Designing a minibinder against acyl carrier protein phosphodiesterase

Our target is acyl carrier protein phosphodiesterase from Gammaproteobacteria.

Here is its sequence: MNFLAHLHIADHCNSHLMGNLLGDFVKGDPSKQYQTDISNGIKLHRFVDRITDHHALVEECKPHFTGVARRFAPIALDMFWDHCLAKNWCTFSPQSLDSFVLYAYSEVNKQISDDLPPRFLMLHSRMWSGGWLQSYQDLENIEFALHRMSQRSPRMADLTTTFEVLDNEYEQLEAKFAALYQDVLSQSAEYHQQLINS

And here is our starting binder: MLTADQLFDRAFALLRKVPSESAFDSDDGEYGPEAQEILDLIKDFFAVALPGDPAGEIAFNQRIRRLWAKFFLDIAKEEQAAQ

This is the structural model for those sequences.
């Protein structure tokens, strides 16, 4: 799951939005550096990533990637789930995707300070413009990104076979997303309640 | 400032020394110093190689970075076995 998913899960759980973005930029125990609500957001981010690692529904999808494409299955599926969320956004949120992105920007921007990690401040300066989070709605943007990565090194050249799997198996792979994401939302909400009750 | 090729070569030199992909598994966001260096090199590689591209910015996500590290480890081990 990437930044759009982490923002949506944070909002669903009534967790701190900026804290859930900071999870990729903070090392160690966040309670030593951040207020409780931000620290709980960082912990929720890490929990979401942990429960999506080796998720049974993700493991069920890997056999669709045969031959040289099998090695890329974890990477390709993770980008594909972000696509599925963006494309099927109305299933998971009462707000439009554009309205949610504007809301999330407004909430995160209120909390920005010079004390935050420099790499997080760089992401913040770039992430909210140009329809970047919305771009995952179009599978072609994912396939274009994978194609560009495949051209950077001979070691990544076989990424191009992954495009064929995503196209050919699209409906079967997409059918797993709703169950996967509902389970992630449910476990995350439960974990958040444990954090605020401790 | 290292080039994309220099970052990639450094990452692979370290990956050849990693015994298993479990080096990139963490419940608390803490990794051993070698694994953390590889994760940072992978992030910097994508930032240099794919500047301003959503795919390059995805490499800031630690979970995606771990998936790339495991993928590159598999390639590094395959290359060693072919020698």
């Amino acid at each position: 799951m990437n930044f759009l998913a982490h923002l949506h899960i944070a909002d669903h759980c009534n967790s701190h939005l900026m804290g859930n973005l900071l999870g990729d930029f903070v090392k160690g125990d966040p309670s030593k550096q951040y207020q409780t609500d931000i620290s709980n957001g960082i912990k929720l981010h890490r929990f979401v990533d942990r429960i999506t690692d080796h998720h049974a529904l993700v493991e069920e999808c890997k056999p669709h990637f045969t031959g040289v494409a099998r090695r890329f299955a974890p990477i390709a599926l993770d980008m594909f789930w972000d696509h599925c969320l963006a494309k099927n956004w109305c299933t998971f949120s009462p707000q439009s995707l554009d309205s949610f992105v504007l809301y999330a920007y407004s909430e995160v921007n209120k909390q920005i300070s010079d004390d935050l990690p420099p790499r997080f401040l760089m992401l913040h300066s770039r992430m909210w413009s140009g329809g970047w989070l919305q771009s995952y709605q179009d599978l072609e943007n994912i396939e274009f990104a994978l194609h560009r990565m495949s051209q950077r090194s001979p070691r990544m050249a076989d990424l191009t076979t992954t495009f064929e799997v995503l196209d050919n198996e699209y409906e079967q792979l997409e059918a797993k997303f709703a169950a996967l994401y509902q389970d992630v939302l449910s476990q995350s909400a439960e974990y958040h309640q444990q954090l605020i009750n401790s | 400032m290292l080039t994309a090729d220099q970052l990639f070569d450094r990452a692979f030199a370290l990956l050849r020394k990693v015994p298993s992909e479990s080096a990139f598994d963490s419940d608390d966001g803490e990794y051993g110093p070698e694994a953390q260096e590889i994760l940072d090199l992978i992030k910097d590689f994508f930032a240099v190689a794919l500047p301003g591209d959503p795919a390059g910015e995805i490499a800031f996500n630690q979970r995606i970075r771990r998936l790339w590290a495991k993928f590159f480890l598999d390639i590094a081990k395959e290359e060693q076995a072919a020698q």

Every structure and outcome we discuss is a computed prediction, and none has been confirmed by experiment.

We begin with Phe8Leu, in the binder's first helix, and the variant is predicted to bind far more weakly. Phe8 rests against the target's Ser153 and Arg155. With the smaller leucine, the binder cannot be placed reliably, so we have no new contacts to explain the loss. The starting sequence remains our working design.

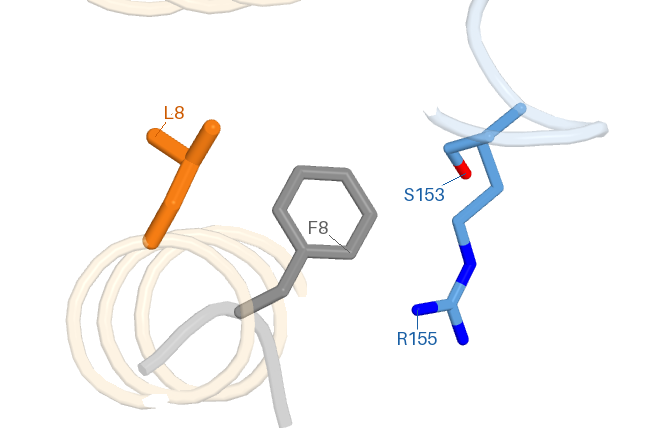
Phe8Leu is overlaid on the earlier pose beside target Ser153 and Arg155, with the old side chain gray, the new one orange and target residues blue. Each close-up shows one of several predicted models, with close polar atoms joined by dashes; some don't hold up in repeat predictions, and the text doesn't count them.

Next we pair Asp40Val, in helix 2, with Ile75Val, in helix 4. This is expected to be a much weaker binder. The binder's Asp40 has no steady partner on the target, while its Ile75 lies against target Arg71 and Arg155. The variant has no dependable pose. Valine's poor fit in helices may matter, but we cannot separate the two mutations.

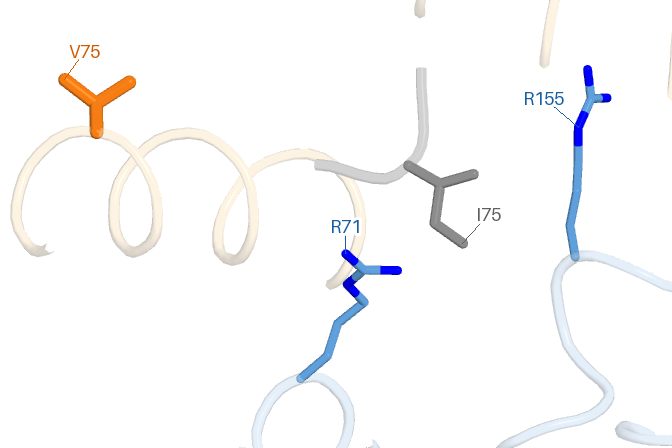
Ile75Val is overlaid on the earlier pose beside target Arg71 and Arg155.

Now take Phe60Gln, in helix 3, with Ile64Met, in helix 4. Together they are predicted to boost binding greatly. Phe60 sits against the target's Phe25 and Met122, whereas glutamine hydrogen-bonds to target Arg119. The binder's Asn61 and the backbone of its Glu57 also bond to that arginine, and the like-charged binder Lys43 is no longer close to it. At position 64, the longer, flexible methionine keeps the contact with target Asp78 and adds target Ile75. Better polar pairing and better packing are both plausible causes, and we carry both mutations forward.

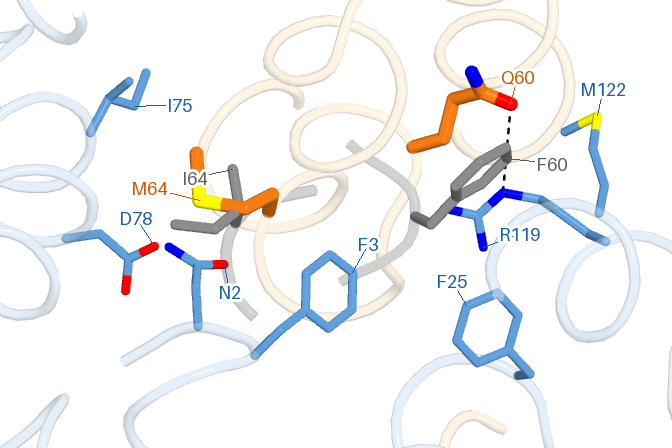
Phe60Gln and Ile64Met appear with target residues including Phe25, Ile75, Asp78, Arg119 and Met122.

Asp74Val, also in helix 4, is predicted to diminish binding sharply. The aspartate forms a salt bridge with the target's Arg71. Valine still touches that arginine but offers no charge, and salt bridges gained elsewhere apparently do not compensate. We keep the aspartate.

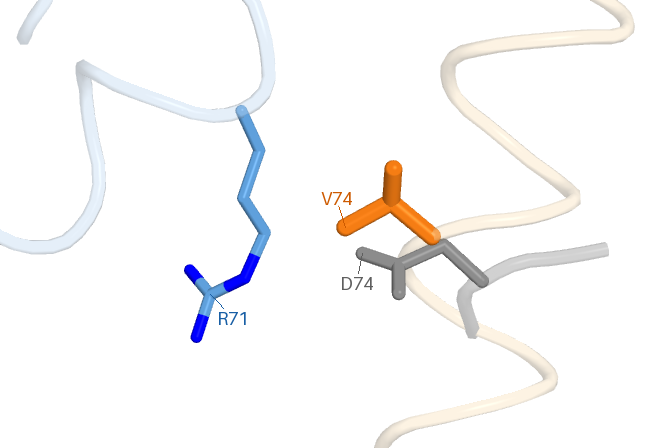
Asp74Val is shown beside target Arg71.

What about Leu50Gln, in the loop after helix 2? We expect a far weaker binder. Leucine nestles against the target's Arg148, Met149 and Arg152, while glutamine makes no lasting contact and the binder shifts. Arginine has a hydrocarbon stem beneath its charged tip, so this patch probably prefers a nonpolar partner.

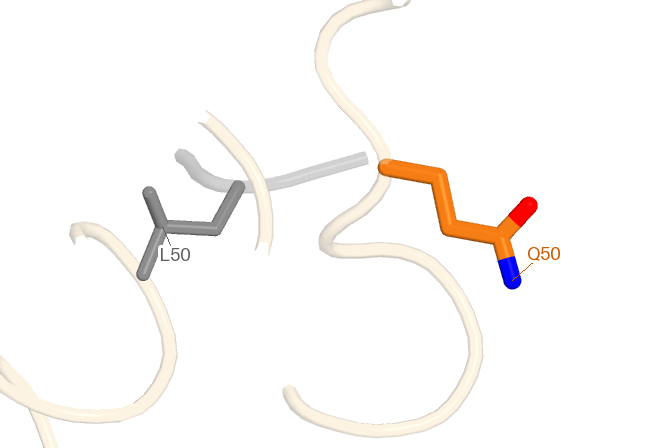
Leu50Gln is shown with the old binder overlaid on the new pose.

With Ile75Tyr, the design is predicted to bind much more weakly. Isoleucine lies against target Arg71 and Arg155, but tyrosine ends up at target Met122 in an altered pose, and helix 1 loses contacts with target Ser153 and Arg155. The ring may be too bulky for the original site.

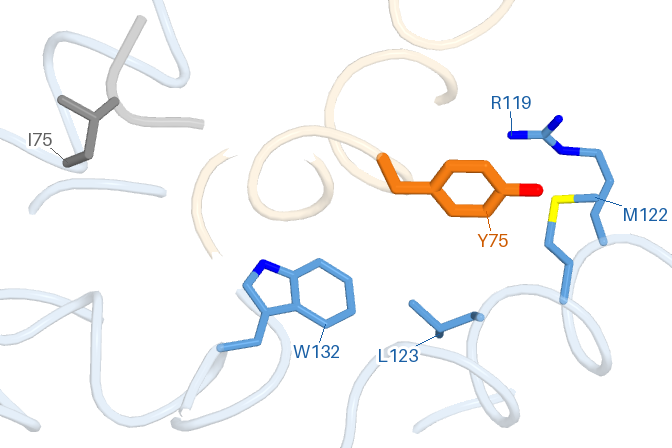
Ile75Tyr appears near target Arg119, Met122, Leu123 and Trp132, with the old binder overlaid on the new pose.

One turn along the helix, Glu78Phe is predicted to diminish binding greatly. Glutamate forms a salt bridge with target Arg71, which phenylalanine only grazes, and the binder moves. As at binder position 74, this suggests that the arginine is best met by a negative charge.

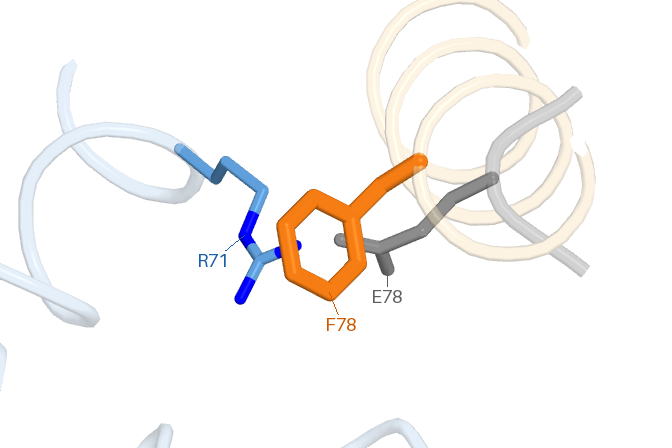
Glu78Phe is shown beside target Arg71.

Back at position 74, Asp74Tyr is expected to give a far weaker binder. Tyrosine cannot reproduce the salt bridge to target Arg71, and no reliable pose emerges. A small neutral side chain and a large one have now both fared badly here, which points to the missing charge.

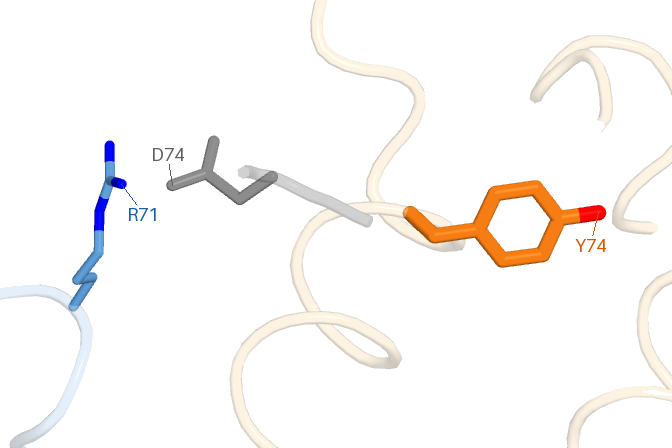
Asp74Tyr is overlaid on the earlier pose beside target Arg71.

Gly29Asp, in the loop before helix 2, leaves predicted binding about the same. Glycine only brushes the target's Lys27, and aspartate makes fuller contact. Meanwhile, binder Asp27 loses its salt bridge to target Arg50, and binder Asp28 its backbone hydrogen bond to target Arg46. These changes may cancel, and the working design keeps glycine.

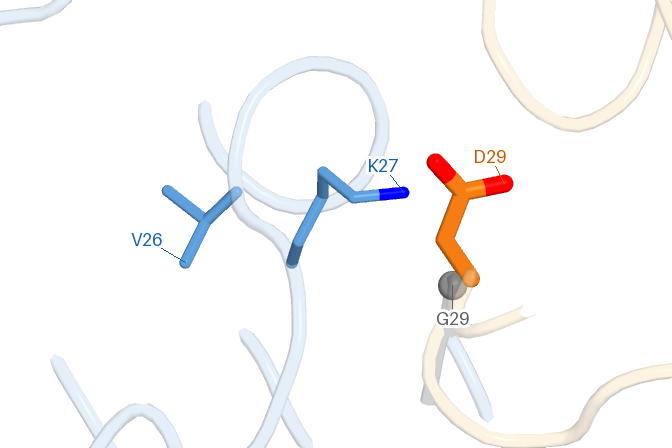
Gly29Asp appears with target Val26 and Lys27.

We then combine Glu30His with Gln60Trp, and the variant is predicted to bind far more weakly. In the working design, loop residue Glu30 touches target Gly28, and Gln60 hydrogen-bonds to target Arg119. The variant's placement is uncertain. A bulky indole could disturb the bonds around that arginine, though either mutation might be responsible.

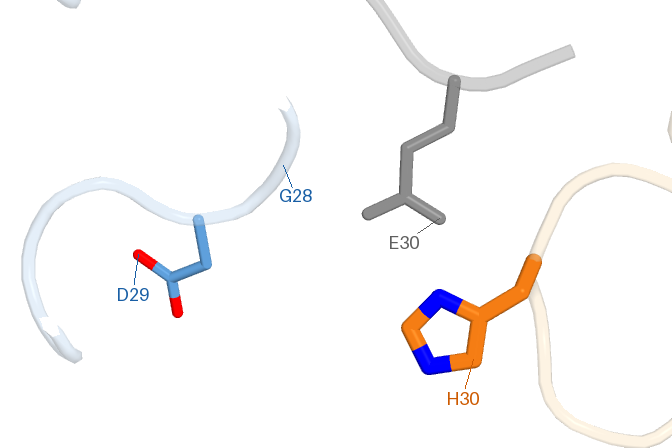
Glu30His is overlaid on the earlier pose beside target Gly28 and Asp29.

With Ile58His, in helix 3, the design is predicted to bind about as tightly as before. Isoleucine contacts the target's Phe3 and Tyr136. Histidine instead meets the target's Asn2, Asp78 and Met79, hydrogen-bonding to the aspartate. It looks like an even exchange of nonpolar contact for polar, and we retain isoleucine.

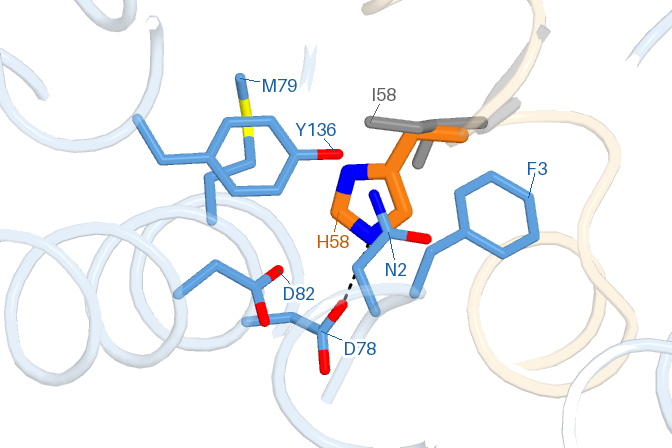
Ile58His appears among target Asn2, Phe3, Asp78, Met79, Asp82 and Tyr136.

Now we make Phe8Leu in the working design that carries Gln60 and Met64. Here it is predicted to bind more tightly, and we keep it. Leucine only skims target Ser153 and Arg155, where phenylalanine made fuller contact, but salt bridges appear from binder Asp9 to target Arg155 and from binder Glu57 to target Arg126. The benefit may therefore be indirect. The contacts do not explain why the same mutation fared so badly at first, but its effect evidently depends on the rest of the sequence.

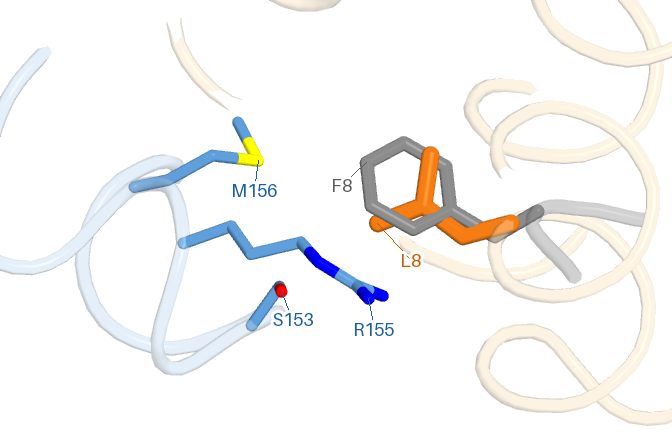
Phe8Leu is shown with target Ser153, Arg155 and Met156.

Ala49Phe, in helix 2, together with Trp68Tyr, in helix 4, is expected to make a weaker binder. Alanine touches target Arg152, and phenylalanine extends that to target Met149 and Met156. Tryptophan, however, spans the target's Ile75, Met149, Met156 and Leu159, while tyrosine reaches only the isoleucine. Poorer coverage of this hydrophobic patch is a likely cost, although neither mutation is tested alone. We take neither forward.

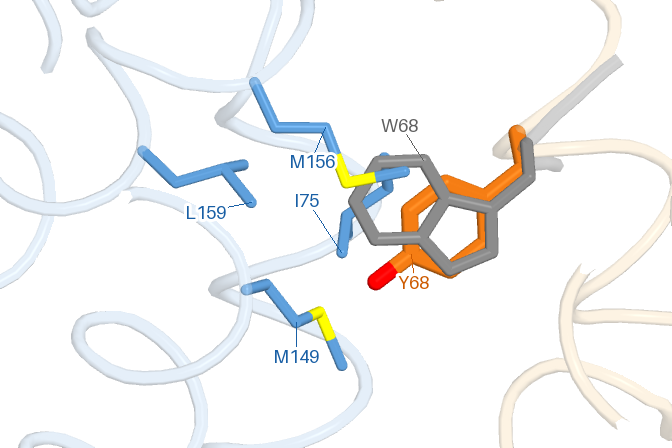
Trp68Tyr appears with target Ile75, Met149, Met156 and Leu159.

Consider Arg63Ile, near the start of helix 4. It is predicted to boost binding. Arginine forms salt bridges with the target's Asp49, Asp53 and Asp78, whereas isoleucine simply rests against the first of these. Elsewhere, binder Asp25 gains a hydrogen bond to target His54, despite nearing the like-charged target Asp53, and the backbone of binder Asp27 bonds to target Arg50. The contacts do not fully explain the gain; perhaps stripping water from arginine costs more than its salt bridges repay. Ile63 joins the working design.

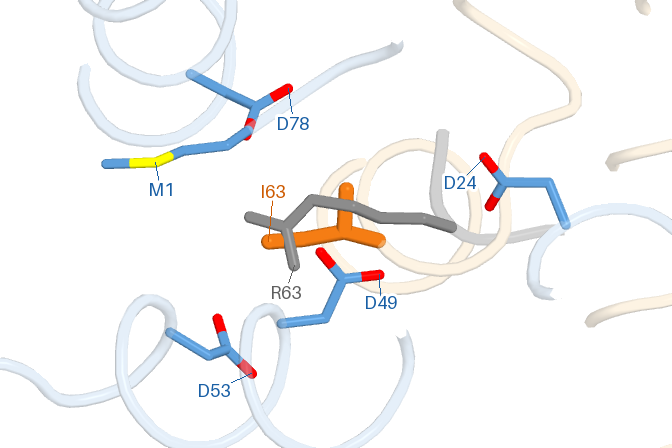
Arg63Ile is shown with target Met1, Asp24, Asp49, Asp53 and Asp78.

Asn61Tyr, in the loop between helices 3 and 4, is predicted to diminish binding severely. Asparagine hydrogen-bonds to target Asn2 and lies against target Phe3 and Asp24. Tyrosine reaches the target's Phe3, Phe25, Met122, Leu123 and Trp132, but the binder is displaced, and its Pro54 and Ala55 leave target Trp132 and Ala145. The ring seems to gain its contacts at its neighbors' expense, and we keep asparagine.

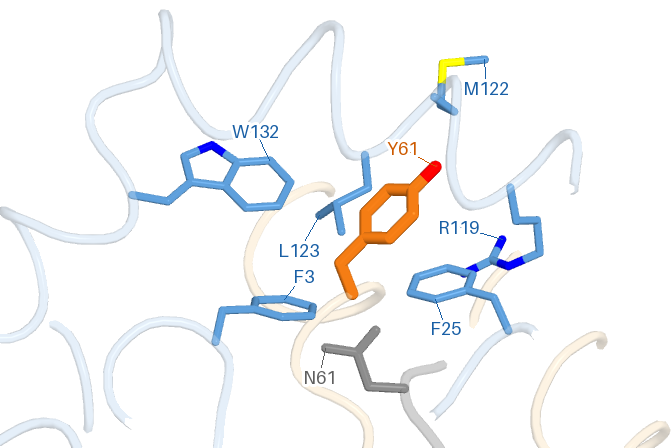
Asn61Tyr appears among target Phe3, Phe25, Arg119, Met122, Leu123 and Trp132, with the old binder overlaid on the new pose.

Our best design therefore carries Phe8Leu, Phe60Gln, Arg63Ile and Ile64Met. It has a confidently modelled interface and is expected to be a far stronger binder than the start.

Here is its sequence: MLTADQLLDRAFALLRKVPSESAFDSDDGEYGPEAQEILDLIKDFFAVALPGDPAGEIAQNQIMRRLWAKFFLDIAKEEQAAQ

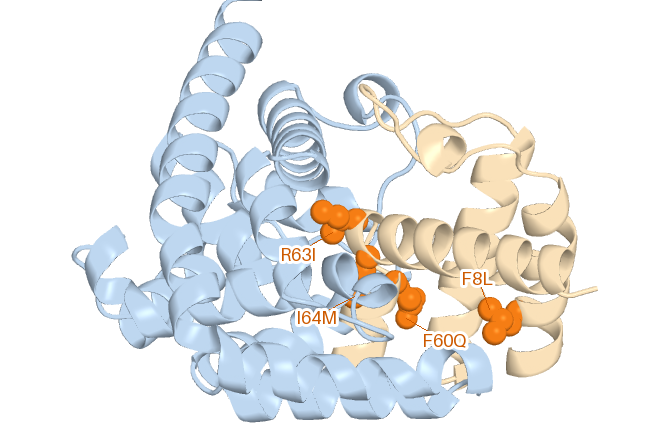
The whole final complex shows the target in pale blue and the binder in pale orange, with side chains that differ from the start as orange spheres.

So what does this target want? The predictions favor a nonpolar face on binder helix 4, where Met64, Leu67, Trp68, Phe71 and Phe72 cover the patch around target Ile75, Met149 and Met156. They also favor aliphatic side chains beside certain charged residues: binder Leu50 at target Arg148 and Arg152, binder Ile63 at target Asp49, and binder Ile75 at target Arg71 and Arg155.

Around that core, they favor acids at binder positions 74 and 78 facing target Arg71, and a small hydrogen-bonding residue at position 61. Binder Gln60, facing target Arg119, is favored in company with Met64, and leucine at binder position 8 is favored only in the design that has that pair.

They argue against neutralizing those acids, making binder position 50 polar, or putting tyrosine at binder positions 61 or 75. Throughout, a side chain's new contacts need weighing against what the rest of the binder gives up.